The target was a bacterial YdhG-like domain-containing protein.

Target sequence: MTNRNPDVDAWFATYENPQKDLVQAVRNVMLAADSRLGEVIKWKAPTFVYKGNVASFFPRATRHVTLMFHTGASLPDPQGIFSGEGETGRSVQIADRADLDAKSEALQGLVRAWIAARDGSN

Starting binder sequence: NEPTDEEAAAFLEKAANDPELREKFIKELLKENGIDPNDPKYPEIVRTADSGMKHMLGLFFFAKVKDARYILAFIKGVLVEFAQEYLADN

All structures and outcomes here were computed predictions, with no affinity measured.

## Variant 1: L59T, F74H, V78E

Together, L59T, F74H and V78E weakened the modelled interaction. In the starting binder, Leu59 lay against target Thr66, Met68 and Ser91, while Phe74 and Val78 covered target Trp43 and His70, with Phe74 also reaching Met68. The variant could not be placed reliably on the target. Polar side chains probably suited this largely nonpolar surface poorly, though no single mutation could be blamed.

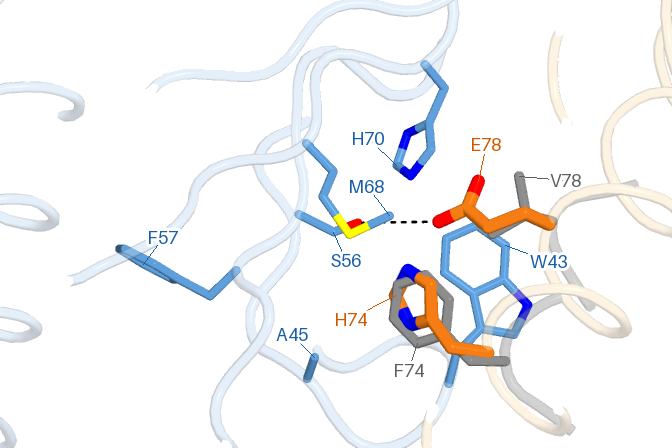
F74H and V78E near target Trp43, Met68 and His70, with old side chains in gray, new ones in orange and target residues in blue. Only one of the repeated predictions is pictured each time, with dashes for its possible hydrogen bonds; the description keeps to bonds found in a majority of the models.

## Variant 2: F61D

F61D was expected to hurt binding. Phe61, in the binder loop between helices 3 and 4, had no consistent contact with the target, yet the aspartate variant lacked a dependable binding mode. The contacts did not explain this, and the starting sequence remained the working design.

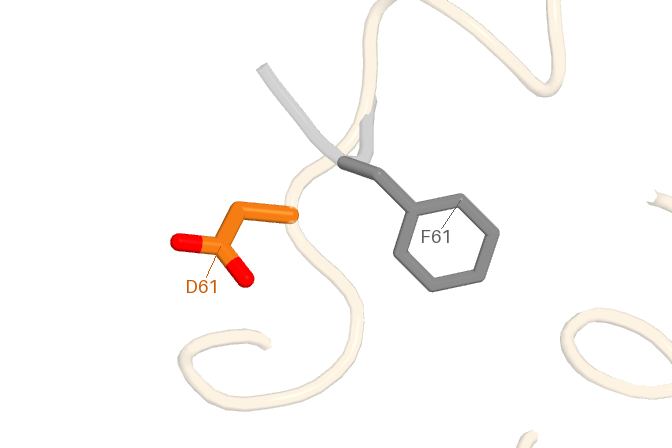
F61D, with no target residue near enough to be drawn.

## Variant 3: D89L

With D89L, the modelled interaction got stronger. Asp89, at the end of binder helix 4, had no regular partner on the target, and leucine only grazed target Arg118. Elsewhere, binder Ala63 met target Ala61 and binder Tyr70 gained a hydrogen bond to the backbone of target Trp43, while binder Phe60 and Phe74 lost contact with target Phe58 and His70, respectively. The benefit may have been indirect, through a small adjustment in how the helix sat. D89L entered the working design.

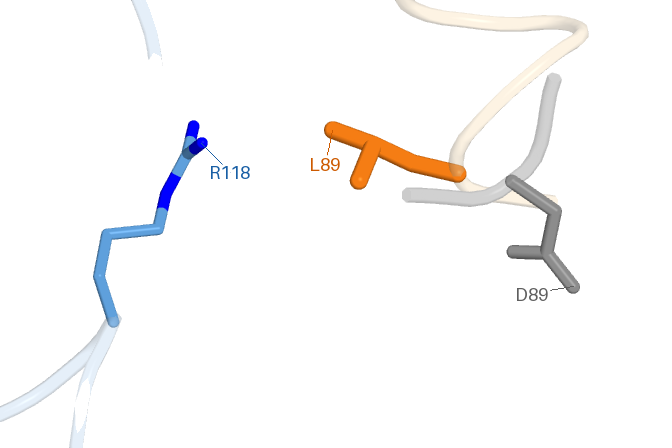
D89L beside target Arg118.

## Variant 4: H55K

H55K made the modelled interaction much weaker. His55, on binder helix 3, had rested against target Gly89 and Arg90 and hydrogen-bonded to the Arg90 backbone. With lysine, no trustworthy complex emerged. A flexible chain probably could not reproduce the ring's fit, and its positive charge may have been unwelcome beside an arginine.

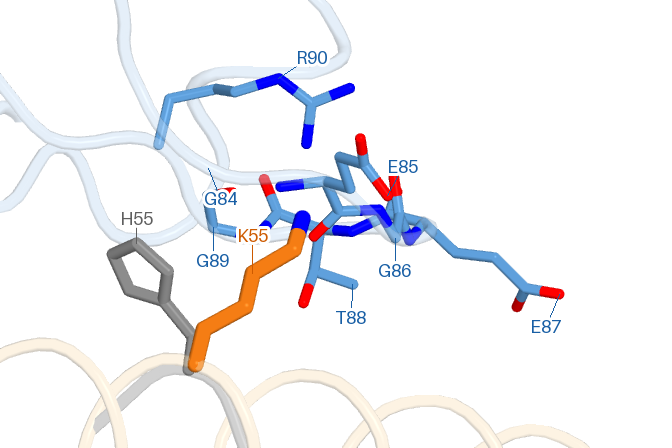
H55K laid onto the earlier design's pose, alongside the target stretch from Gly84 to Arg90.

## Variant 5: E81L

A large loss of predicted binding followed E81L. Glu81, on binder helix 4, had formed a salt bridge with target Lys42 and a hydrogen bond with target Asn53, while lying against Lys42 and neighboring Trp43. Leucine could supply nonpolar bulk but neither polar interaction, which likely explained why the binder's placement became uncertain.

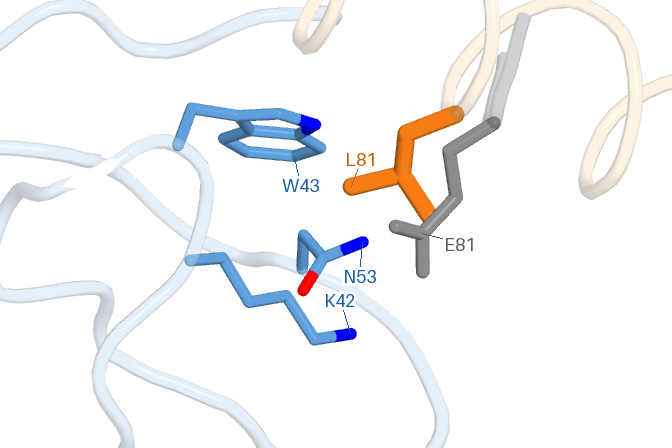
E81L with target Lys42, Trp43 and Asn53.

## Variant 6: A63G

A63G left the modelled interaction essentially unchanged. Removing the methyl group from this binder loop residue ended its contact with target Ala61. Binder His55 gained a hydrogen bond to target Ser91, and binder Ser51 lost one to the backbone of target Thr88. Either the alanine contact mattered little or these shifts offset each other. The mutation was not kept.

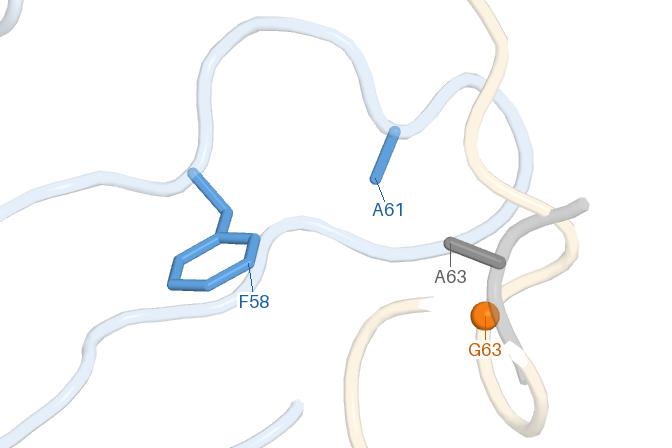
A63G near target Phe58 and Ala61.

## Variant 7: S51Y, F74D, V78G

The combination of S51Y, F74D and V78G was expected to hurt severely. Binder Ser51 had hydrogen-bonded to target Glu87 and Thr88. On binder helix 4, Phe74 had nestled among target Trp43, Ser56, Phe58 and Met68, and Val78 against target Trp43 and His70. The variant had no reliable bound arrangement. Crowding from tyrosine, burial of aspartate and a gap left by glycine were all plausible causes, but they could not be separated.

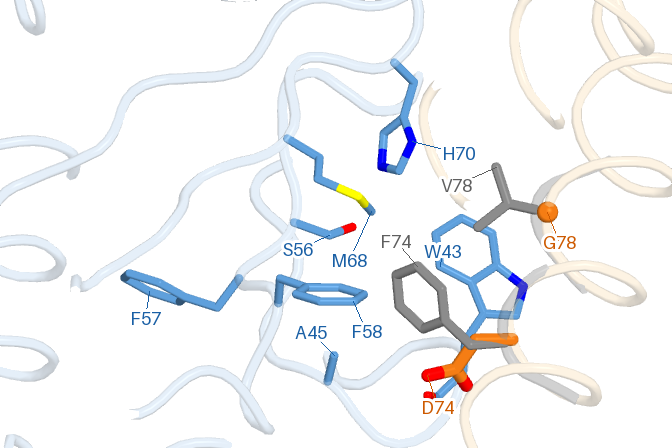
F74D and V78G laid onto the earlier design's pose, near target Trp43, Phe58, Met68 and His70.

## Variant 8: Y70E

The modelled interaction got weaker with Y70E. Tyr70, on binder helix 4, had lain along target Lys44, Pro59 and Arg60 and hydrogen-bonded to the backbone of target Trp43 and Lys44. Glutamate merely brushed Arg60. Binder Phe82 picked up target Thr71, but helix 3 lost contacts with target Thr88 and Ser91. A negative charge near two basic residues apparently could not replace the ring and its hydroxyl, so tyrosine stayed.

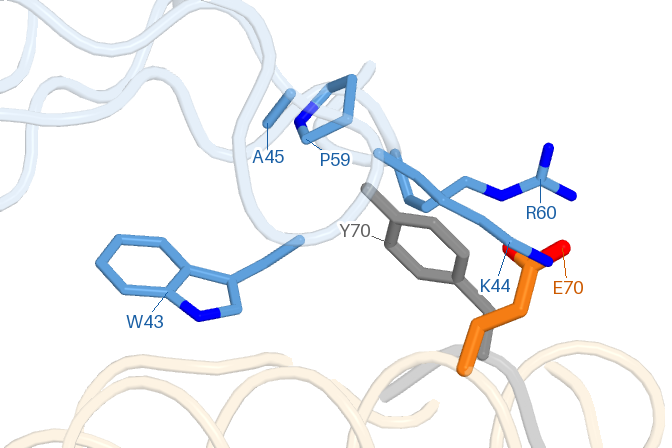
Y70E among target Trp43, Lys44, Pro59 and Arg60.

## Variant 9: T48R

T48R made the modelled interaction much stronger. Thr48, on binder helix 3, had leaned on target Thr88. Arginine lay against target Glu87 instead and hydrogen-bonded to Thr88 through its own backbone. A long, positive side chain plausibly suited the acidic Glu87, although it formed no salt bridge in the model.

Binder Ser51 and Gly52 gave up hydrogen bonds to target Thr88. Meanwhile, binder His55 gained one to target Ser91, and binder Phe82 and Glu85 settled against target Thr71 and Gly52, respectively, so some of the benefit may have come from this wider adjustment. T48R joined D89L in the working design.

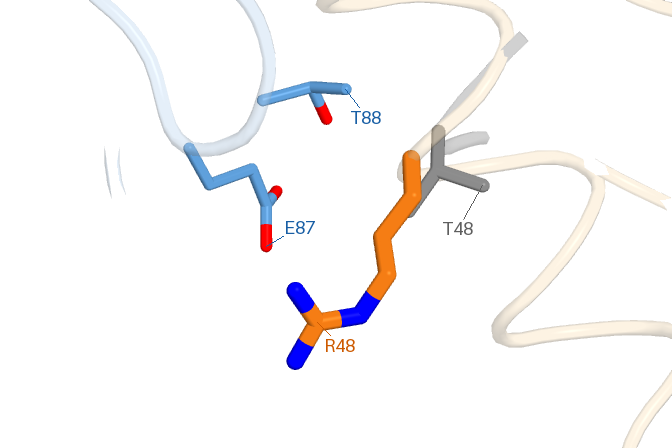
T48R beside target Glu87 and Thr88.

## Variant 10: E81L

Made this time with Arg48 present, E81L again greatly weakened the modelled interaction. Binder Glu81 had retained its salt bridge to target Lys42, its hydrogen bond to Asn53 and its contact with Trp43, and leucine once more left the complex poorly defined. The improvement on helix 3 evidently had not made this glutamate dispensable.

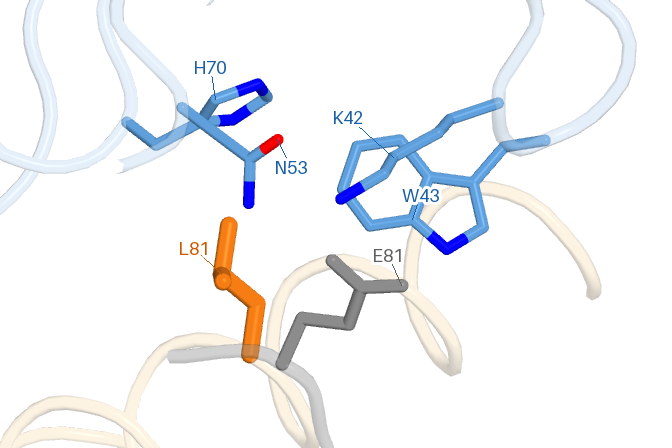
E81L with target Lys42, Trp43, Asn53 and His70.

## Variant 11: S51T

S51T was expected to hurt binding badly. Ser51, on binder helix 3, had donated a hydrogen bond to the backbone of target Glu87. Threonine kept a hydroxyl and added only a methyl group, yet the variant could not be positioned with confidence. The close approach to the target loop may have left no room for branching, or the methyl may have turned the hydroxyl away from its partner.

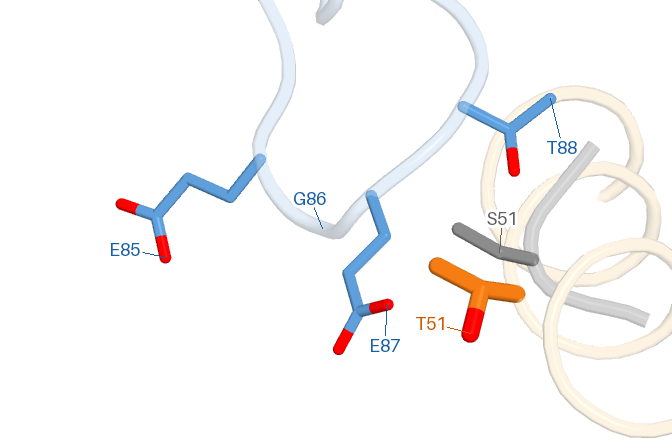
S51T alongside target Glu85, Gly86, Glu87 and Thr88.

## Variant 12: E85R

After the charge reversal E85R, the modelled interaction was far weaker. Glu85, on binder helix 4, had sat against target Gly52 and hydrogen-bonded to both the backbone and side chain of target Asn53. Arginine only skimmed target Lys51 and Gly52. Helix 3 contacts also shifted, with binder Arg48 and His55 losing hydrogen bonds to target Thr88 and Ser91, respectively. The Asn53 site seemed to call for a hydrogen-bond acceptor, which an arginine side chain could not provide.

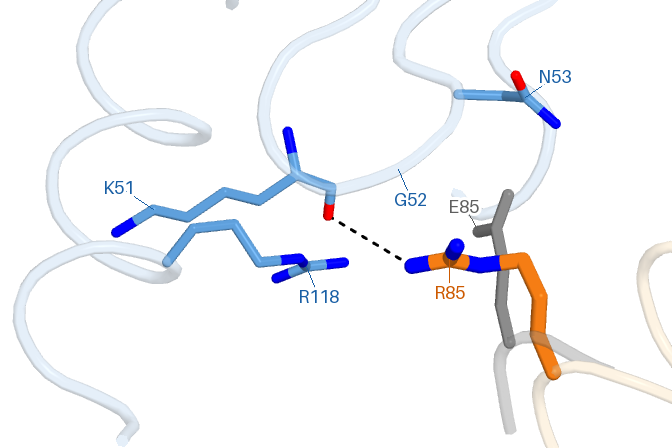
E85R near target Lys51, Gly52, Asn53 and Arg118.

## Variant 13: Y70L

Y70L weakened the modelled interaction. Leucine preserved the contacts of binder Tyr70 with target Pro59 and Arg60 and added target Lys44, but the hydrogen bond to the backbone of target Trp43 disappeared. Binder Phe74 gained some packing, whereas binder His55, Val78 and Glu85 lost contacts. Taken with Y70E, this suggested that the site favored a ring and a hydrogen-bond donor together, a pairing neither replacement offered.

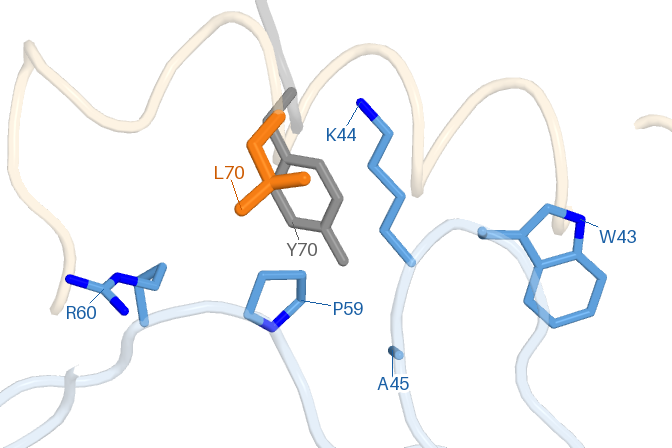
Y70L among target Trp43, Lys44, Pro59 and Arg60.

## Variant 14: L59E, D67G, F74D

Predicted binding fell sharply with L59E, D67G and F74D. Binder Leu59 and Phe74 had both covered target Phe58 and Met68, and Asp67, in the binder loop, had formed a salt bridge with target Arg60. No credible placement remained. Two carboxylates facing a nonpolar patch were probably costly, and glycine could not make the salt bridge, but each mutation's share was unknown.

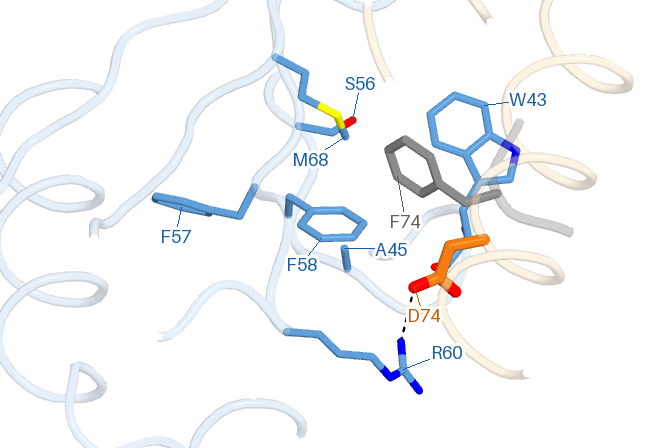
F74D near target Trp43, Ser56, Phe58 and Met68.

## Variant 15: F82I

F82I was expected to hurt a great deal. Phe82, on binder helix 4, had spanned target Thr71 and Thr88, whereas isoleucine made only marginal contact with target His70. Binder Arg48 and Ser51 gained contacts around target Glu87 and Thr88, but binder His55 and Phe74 lost others. Hydrophobicity alone seemed insufficient, probably because the shorter, branched side chain lacked the ring's reach. The working design kept phenylalanine.

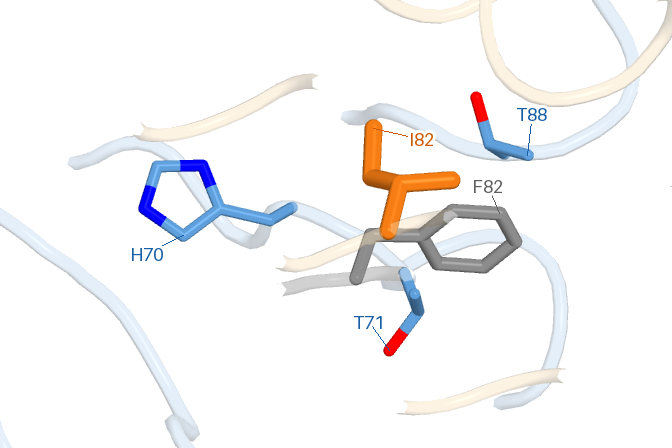
F82I with target His70, Thr71 and Thr88.

## Variant 16: G52L, F61D, A73G

G52L, F61D and A73G together strengthened the modelled interaction, and all three were kept. Gly52, on binder helix 3, had scarcely reached target Thr88, while leucine fitted against both Thr88 and target His70. Binder position 61 still had no lasting target contact, and binder Gly73 came lightly against target Trp43, where alanine had made no regular contact.

Elsewhere, binder Met56 and Phe60 gained contact with target Phe58, and binder Val65 left target Arg60. Binder Tyr70 moved its hydrogen bond from the backbone of target Trp43 to that of Lys44. Space filled by Leu52 was a plausible source of the gain, but no variant isolated it. F61D had been unfavorable alone in the starting binder, so its presence here was no evidence that it helped.

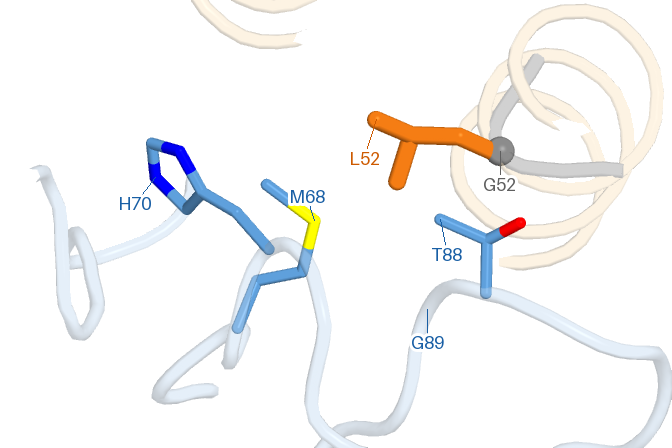
G52L near target Met68, His70, Thr88 and Gly89.

## The final design and the target's preferences

The best design was variant 16, which carried T48R, G52L, F61D, A73G and D89L. Its complex was predicted with confidence, and its modelled interaction was much stronger than that of the starting binder.

Final binder sequence: NEPTDEEAAAFLEKAANDPELREKFIKELLKENGIDPNDPKYPEIVRRADSLMKHMLGLFDFAKVKDARYILGFIKGVLVEFAQEYLALN

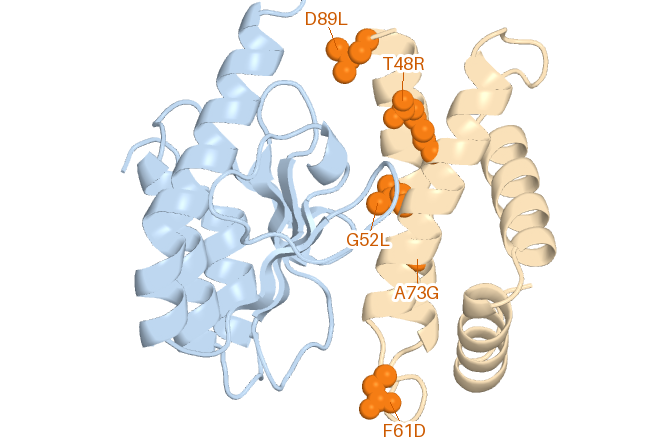
The whole final complex, with the target in pale blue, the binder in pale orange and side chains that differ from the start as orange spheres.

The predictions favored a nonpolar center, with binder Leu52, Met56, Leu59, Phe74 and Val78 covering target Trp43, Phe58, Met68 and His70, although the support came from contacts and combined mutations. Aromatic residues were preferred on either side: binder Tyr70 to lie on target Pro59 and hydrogen-bond to nearby backbone, and binder Phe82 to reach target Thr71 and Thr88.

Around this center, the models favored specific polar partners. On binder helix 3, these were Arg48 and a small Ser51 at target Glu87 and Thr88, and His55 along target Gly89 to Ser91. On binder helix 4, they were Glu81 for target Lys42 and Asn53, and Glu85 for Asn53. Leucine was also preferred to aspartate at binder position 89. Salt bridges from binder Arg47 to target Glu87 and from binder Asp67 to target Arg60 persisted, but neither was tested alone.

In the binder, the predictions argued against putting charge in the nonpolar center, enlarging Ser51, exchanging His55 for lysine, removing the carboxylate of Glu81 or Glu85, and trading the rings of Tyr70 or Phe82 for smaller side chains.